# Reshaping a minibinder for 5'-deoxynucleotidase

The target is 5'-deoxynucleotidase: MIKQLPSILEFLRQAEQLKDTLRTTWTSSGRQESTAEHTWRLCLLAMLVSKHYPHLNSERILKLCIVHDIAEAISGDISAIEQHAGLDKSAIEMRDLKILIAPLTQDLQNEMLELWLEYDQALSEEAKLTKALDKLETILQHTQGKNPENFDYEFNLTYGNKQTEFDELTYTLRLLVDKDTAKLANNS

The starting minibinder: QEEEKDEEFEKDLQKLAEKLIELFKNGGNKEKAEEVFQLFVKLFPKIAKGDISDDLVHRFFKLFIFFLVYLEQFFGDDFDFFDDDEDQ

Co-folded model of the target and the binder:
Amino acid sequence: MIKQLPSILEFLRQAEQLKDTLRTTWTSSGRQESTAEHTWRLCLLAMLVSKHYPHLNSERILKLCIVHDIAEAISGDISAIEQHAGLDKSAIEMRDLKILIAPLTQDLQNEMLELWLEYDQALSEEAKLTKALDKLETILQHTQGKNPENFDYEFNLTYGNKQTEFDELTYTLRLLVDKDTAKLANNS
Amino acid sequence: QEEEKDEEFEKDLQKLAEKLIELFKNGGNKEKAEEVFQLFVKLFPKIAKGDISDDLVHRFFKLFIFFLVYLEQFFGDDFDFFDDDEDQ
Repeated sequence: MIKQLPSILEFLRQAEQLKDTLRTTWTSSGRQESTAEHTWRLCLLAMLVSKHYPHLNSERILKLCIVHDIAEAISGDISAIEQHAGLDKSAIEMRDLKILIAPLTQDLQNEMLELWLEYDQALSEEAKLTKALDKLETILQHTQGKNPENFDYEFNLTYGNKQTEFDELTYTLRLLVDKDTAKLANNS
Repeated sequence: QEEEKDEEFEKDLQKLAEKLIELFKNGGNKEKAEEVFQLFVKLFPKIAKGDISDDLVHRFFKLFIFFLVYLEQFFGDDFDFFDDDEDQ
């Protein structure tokens, strides 16, 4: 580990960009949320529900939360807005992931790639739960934020439905958040 | 039916993704990497027929890009399964 510390520092210098990568979500004070802030509250949510999942690996869930959006440090939301053909998008995501993790030693790079693939392909119950929690964190933020005037709250009532049907807990959380989304849709 | 072909292909992609994760966990292993490559070759004709939904086609190529990342990670740019001296 001590021999790896310089490479870890270099990676952390690049990962600072996650604090500056702005999402199309807003806080209740009107500030745009960063990828790092979204990920932090996603981890908080995962921690709070972890006792419901004694059969899942809570450490793995937190790692998946941390890694799932990490490539956004390179391309950010501008790449998401400028969507191209599906193959181009996949190549951009892989390129960005490789650039970001390049300072790390090979074993740490392999762990990051494994976690990203596990999340992306929903290969485990931990990954499926993480996807559900990610959608829940996002729509919850949409109910709290000072959003643009033309924000489509009705779209949010169906956004991420497949993922949030993971189990009874995630479905129940979804229904609670949807009550607030529906109020906002009716008031628009 | 088209939905049955998609369901079968999705199961094949799941197995492929699991094998790809095992490649990363176990480090560079040329024989196992060749086995994974042959799974890609086996599945490609199903895509070429046009019977598979665009979402699953996208997942197939995303996994293939990840496989190329694996090859670069463990064998570098000089690795070439496909340029065998026997084929010359």

Every structure and outcome here is a computer prediction, not a laboratory measurement.

## Step 1: K62S

The binder's Lys62, on helix 3, lies against the target's Ser90, Met94 and Trp116 and forms salt bridges with Glu93 and Asp120. What happens with a short, neutral serine?

Result: Predicted binding is about the same, and the swap is set aside. Ser62 only grazes the target and the salt bridges vanish. A new hydrogen bond from the binder's Gln14 to the target's Leu123 backbone may partly compensate.

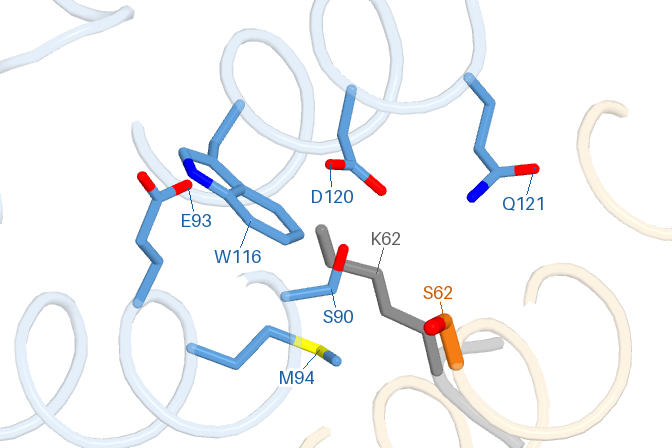
K62S, with the old side chain in gray, the new one in orange and target residues, including Glu93 and Asp120, in blue. In every panel, a dashed line is a polar contact in that particular model; only those that persist from model to model count as bonds in the text.

## Step 2: L63F

Next door, the binder's Leu63 rests against the target's Gln121. How does an aromatic ring fare here?

Result: The variant is expected to be a weaker binder. It yields no reliable bound structure, so crowding by the larger ring is only a guess.

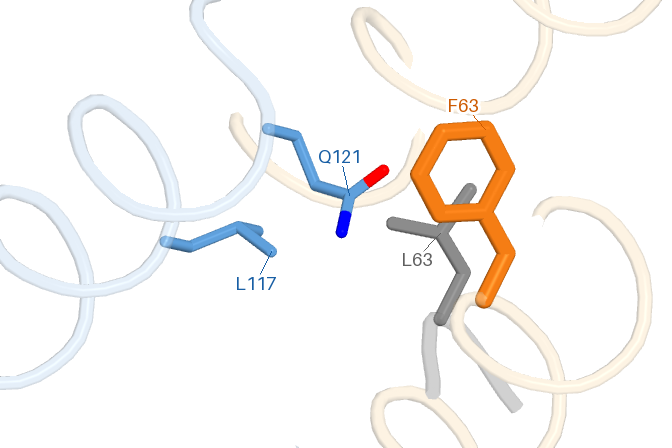
L63F beside the target's Leu117 and Gln121.

## Step 3: Q14V

On binder helix 1, Gln14 brushes the target's Gln121, Ala122 and Leu123. What does a small hydrophobic valine do?

Result: Expected binding hardly moves, and Gln14 stays. Valine just skims the target's Leu123, suggesting that this position contributes little.

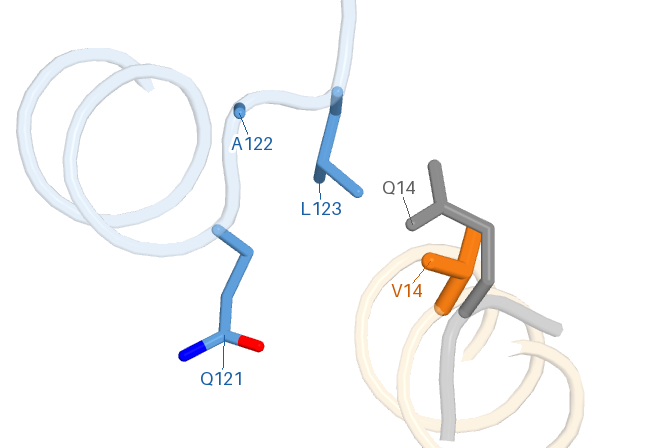
Q14V near the target's Gln121, Ala122 and Leu123.

## Step 4: A17N

The binder's Ala17 nestles against the target's Gln121 and Leu123. How does the larger, polar asparagine compare?

Result: A much weaker binder is predicted, with no dependable placement on the target. The spot is probably too tight for an amide, or unable to satisfy its hydrogen bonds.

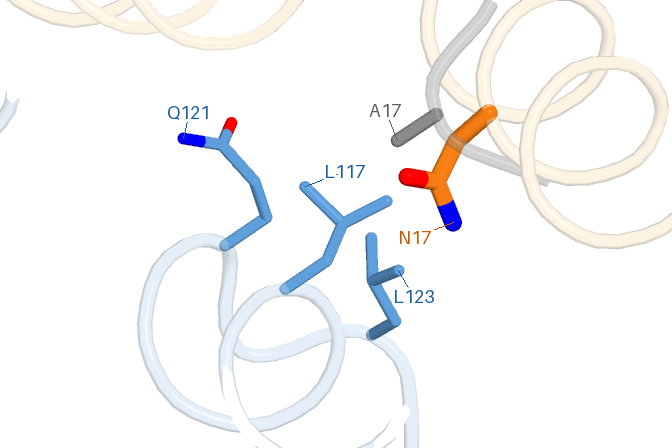
A17N with the target's Leu117, Gln121 and Leu123.

## Step 5: E72Q

The binder's Glu72 forms a salt bridge with the target's Lys98. What if glutamine keeps the shape but removes the charge?

Result: The prediction is essentially unchanged, and Glu72 remains. Gln72 makes only faint contact with that lysine, so the bridge seems dispensable, as those exposed to water often are.

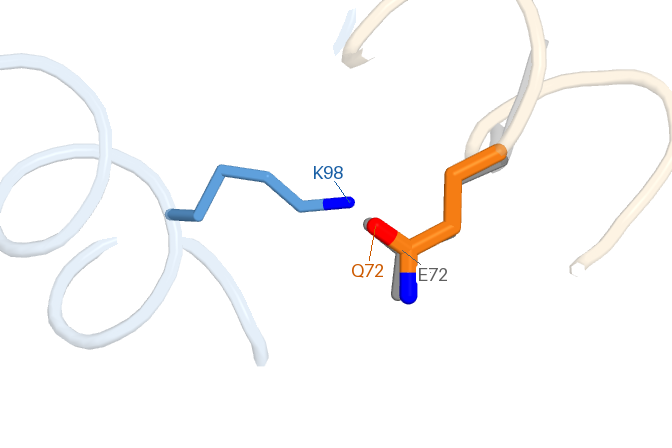
E72Q next to the target's Lys98.

## Step 6: I21M

The binder's Ile21, on helix 1, touches the target's Leu117, Glu118 and Leu123. What does an unbranched methionine change?

Result: This design is expected to be a much stronger binder and becomes the best design so far. Met21 keeps the target's Glu118 and Leu123 and reaches Glu114, though Leu117 slips out of contact. Its long, flexible chain probably fits better along the glutamates' nonpolar stems.

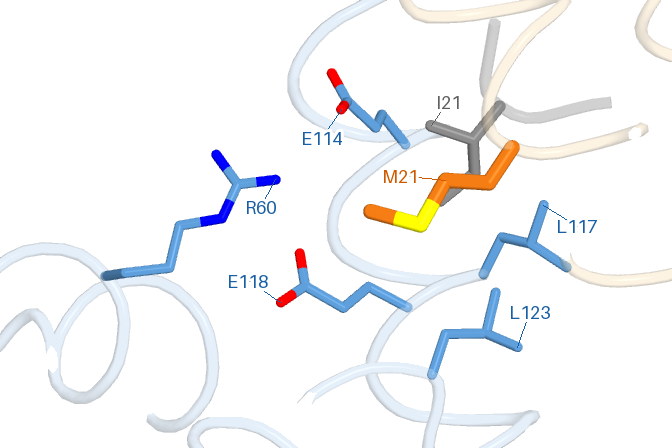
I21M among the target's Glu114, Leu117, Glu118 and Leu123.

## Step 7: Y70I

The binder's Tyr70, on helix 3, has no lasting contact with the target. Does swapping it for isoleucine matter?

Result: The prediction is for a stronger binder, so Ile70 joins Met21 in the best design so far. Isoleucine makes no lasting contact either, so the effect looks indirect, perhaps a shift in how the binder's helices settle. The binder's Met21 now touches the target's Leu117, and its Glu10 pairs with the target's Lys162, while a few other contacts fade.

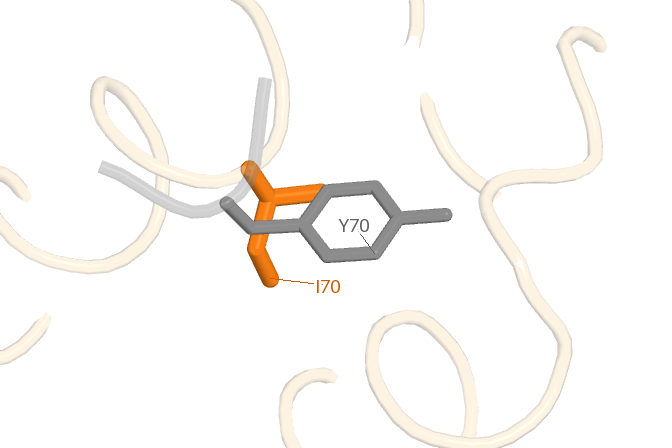
Y70I, with no target residue near enough to be drawn.

## Step 8: M21L

The binder's Met21 now spans the target's Glu114, Leu117, Glu118 and Leu123. What about leucine, similar in size but branched?

Result: Leucine is expected to make a weaker binder, so Met21 stays. Leu21 loses the target's Glu118, and the binder's His58 loses its hydrogen bonding to the target's Ser90. Of the residues tried at position 21, only methionine reaches both glutamates, which may explain its advantage.

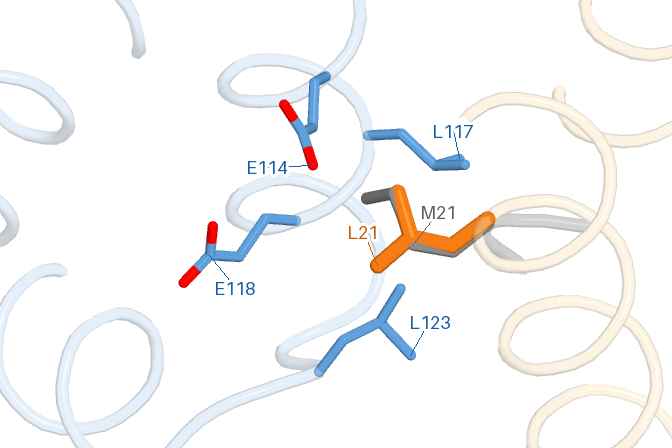
M21L with the target's Glu114, Leu117, Glu118 and Leu123.

## Step 9: F24L

One turn along, the binder's Phe24 meets the target's Asn110, Leu113 and Glu114. What follows if leucine replaces the ring?

Result: A stronger binder is predicted, and Leu24 is carried into the best design so far. It lets go of the target's Asn110 but keeps the others. The binder's Lys62 now touches the target's Met94, and its Gln73 gains contact with Gln109 and Leu113. The smaller side chain may let helix 3 sit closer, outweighing the loss of salt bridges from the binder's Glu10 and Lys25.

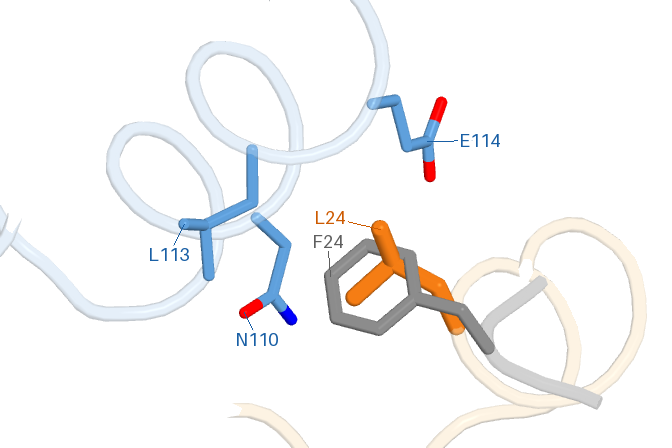
F24L facing the target's Asn110, Leu113 and Glu114.

## Step 10: Q73F

The binder's Gln73 hydrogen-bonds with the target's Lys98, Gln109 and Asn110, makes a backbone hydrogen bond with Gln106 and touches Leu113. How does phenylalanine compare?

Result: The swap gives a weaker binder in the prediction and is dropped. The ring lies against most of the same neighbors, but the hydrogen bonds are gone. Surface contact seems a poor substitute in so polar a patch.

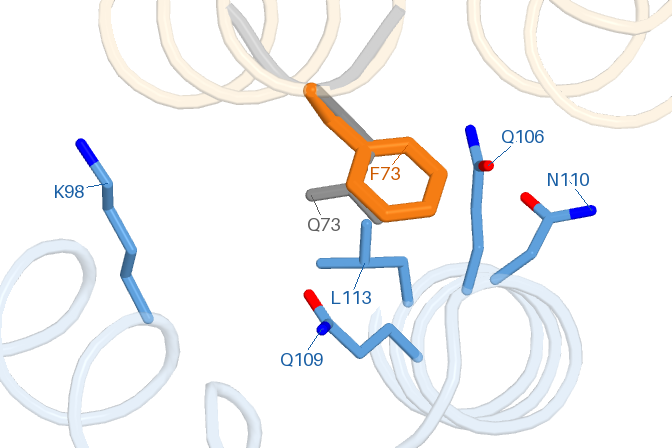
Q73F amid the target's Lys98, Gln106, Gln109, Asn110 and Leu113.

## Step 11: I65A

The binder's Ile65 covers the target's Ser90, Ala91 and Met94. What happens when it shrinks to alanine?

Result: Expected strength stays level, and Ile65 is retained. Ala65 still touches the target's Ser90 and Met94. The binder's Val69 picks up the target's Met94 and Leu113, possibly making up for the missing bulk.

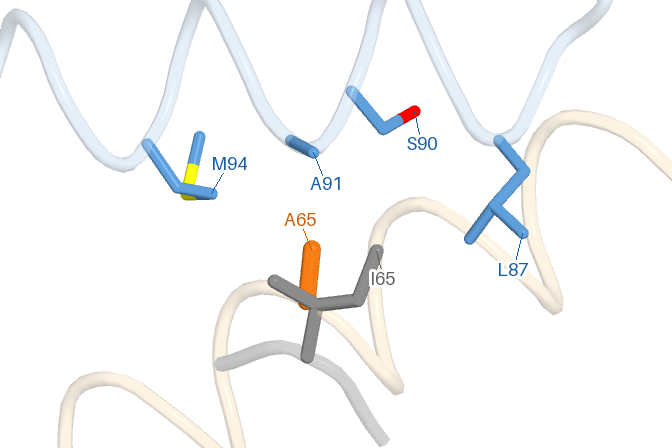
I65A against the target's Ser90, Ala91 and Met94.

## Step 12: I47V

Ile47, on binder helix 2, makes no consistent contact with the target. What does trimming it to valine do?

Result: No real change is predicted, and the swap is not kept. Valine also stays clear of the target, and the interface looks the same.

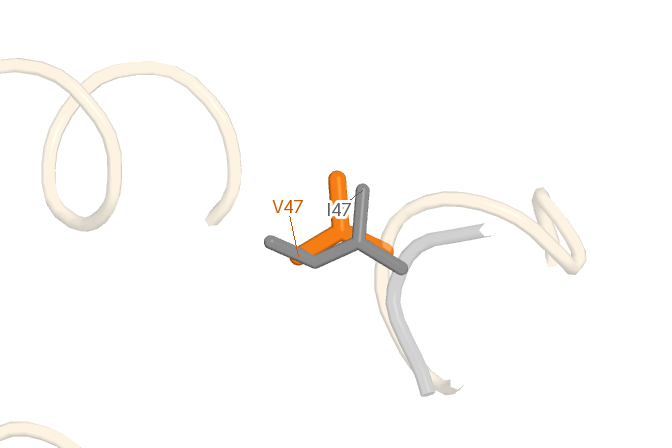
I47V, with no target residue within drawing range.

## Step 13: K62S

In the best design so far, the binder's Lys62 touches the target's Ser90 and Met94 and forms a salt bridge with Asp120. How does serine fare in this setting?

Result: This time a weaker binder is expected, so lysine stays. Ser62 again loses the bridge and only brushes the target, but unlike in step 1, no new contact appears elsewhere. The cost of a swap apparently depends on the design around it.

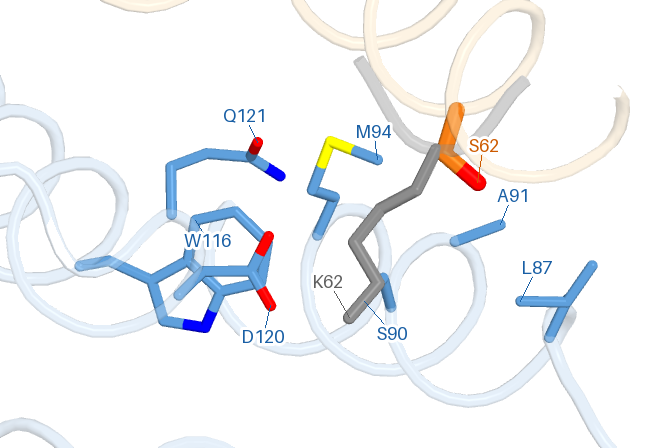
K62S near the target's Ser90, Met94 and Asp120.

## Step 14: Q73L

The binder's Gln73 still hydrogen-bonds with the target's Lys98, Gln106, Gln109 and Asn110. What about leucine, nonpolar but closer to glutamine in size than phenylalanine is?

Result: It too is expected to be a weaker binder, and Gln73 remains. Leu73 makes only glancing contacts and no hydrogen bonds. Together with step 10, this suggests that the polar amide is what counts.

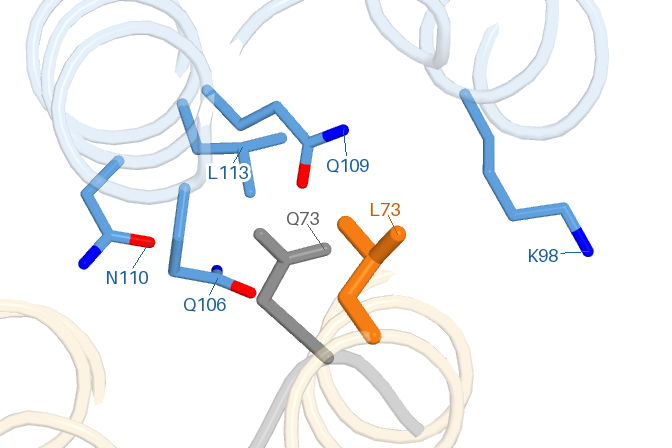
Q73L with the target's Lys98, Gln106, Gln109 and Asn110.

## Step 15: K25E

The binder's Lys25 leans on the target's Glu114. What does reversing its charge do?

Result: Predicted binding holds steady, and the swap is left behind. Glu25 keeps the contact despite the like charges. Water may screen the repulsion, or a regained salt bridge between the binder's Glu10 and the target's Lys162 may offset it.

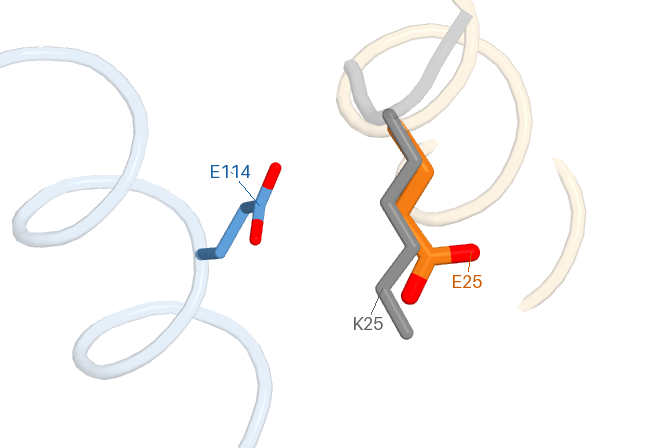
K25E alongside the target's Glu114.

## Step 16: F66K

The binder's Phe66 sits among the target's Met94, Leu113, Trp116 and Leu117. How does a charged lysine do in its place?

Result: The design is expected to be a much weaker binder, so Phe66 stays. Lys66 loses both target leucines and pairs with the target's Asp120, while the binder's Lys62 loses that same bridge. The binder's Arg59 also loses its hydrogen bond to the target's Gln121. Most likely, a salt bridge that merely changes hands cannot repay the loss of a ring from this hydrophobic patch.

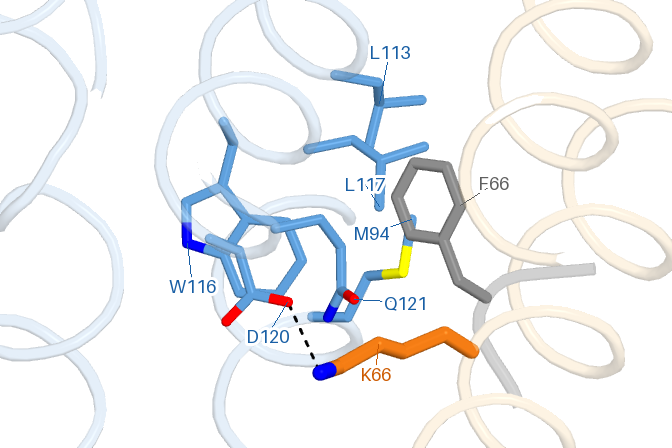
F66K among the target's Met94, Leu113, Trp116, Leu117 and Asp120.

## Step 17: K25R

The binder's Lys25 touches the target's Glu114 without a salt bridge. What does arginine, also positive but longer, change?

Result: The two designs are predicted to bind about equally, and Lys25 remains. Arg25 forms a salt bridge with the target's Glu114 but also approaches its positive Arg60. Since glutamate made little difference either, charge here appears unimportant.

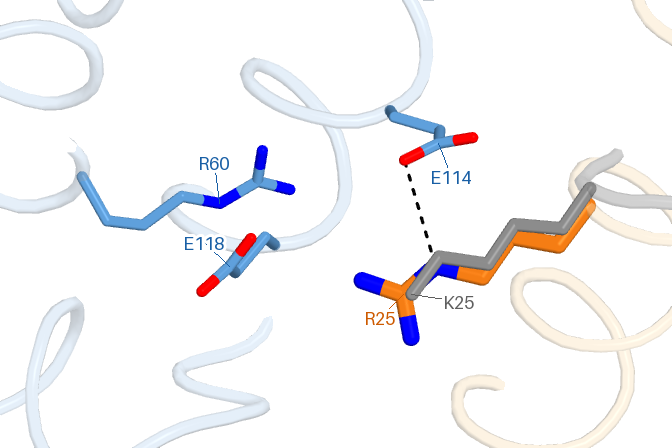
K25R with the target's Arg60, Glu114 and Glu118.

## Step 18: F61I

The binder's Phe61 rests on the target's Leu87. What happens with the smaller isoleucine?

Result: Expected binding is much as before, and the swap is not adopted. Ile61 no longer stays in touch with the target, which suggests the ring's contact adds little.

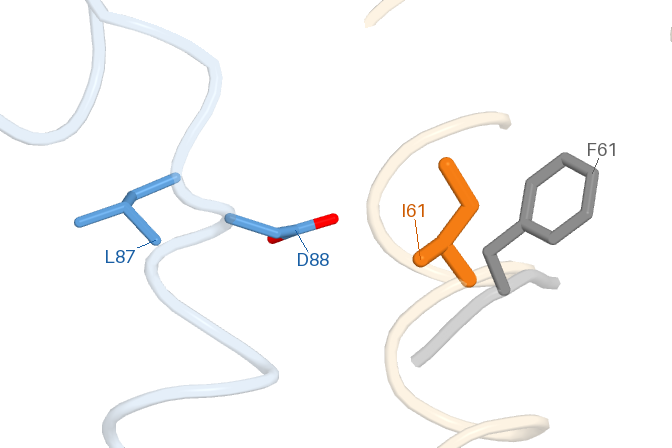
F61I near the target's Leu87 and Asp88.

## The best design overall

The best design carries I21M+F24L+Y70I. It is expected to be a much stronger binder than the starting one, and its interface is predicted with confidence.

Its sequence: QEEEKDEEFEKDLQKLAEKLMELLKNGGNKEKAEEVFQLFVKLFPKIAKGDISDDLVHRFFKLFIFFLVILEQFFGDDFDFFDDDEDQ

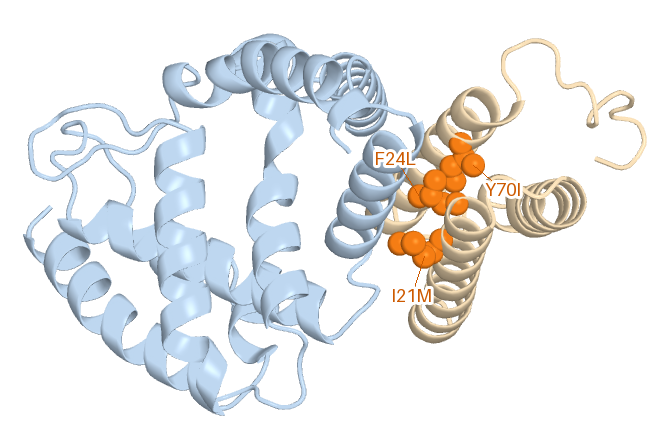
The final complex, with the target in pale blue, the binder in pale orange and the side chains changed by I21M+F24L+Y70I as orange spheres.

## What this target wants

The predictions favor hydrophobic side chains from binder helices 1 and 3 covering the target's Met94, Leu113, Trp116, Leu117 and Leu123. On the binder, that means an aromatic Phe66, a flexible methionine at 21 over either branched alternative, and leucine over phenylalanine at 24. Ala17 and Leu63 are best left at their present size, judging from the single swap tried at each. Isoleucine is preferred to tyrosine at 70, probably for indirect reasons.

Among polar contacts, the models favor the binder's Gln73, with its hydrogen bonds to the target's Lys98, Gln109 and Asn110. In the improved design they also favor the binder's Lys62, paired with the target's Asp120. Binder positions 14, 25, 47, 61, 65 and 72 tolerate the swaps tried.

The predictions argue against a positive charge at binder position 66, a larger polar group at 17, a ring at 63 and a nonpolar side chain at 73.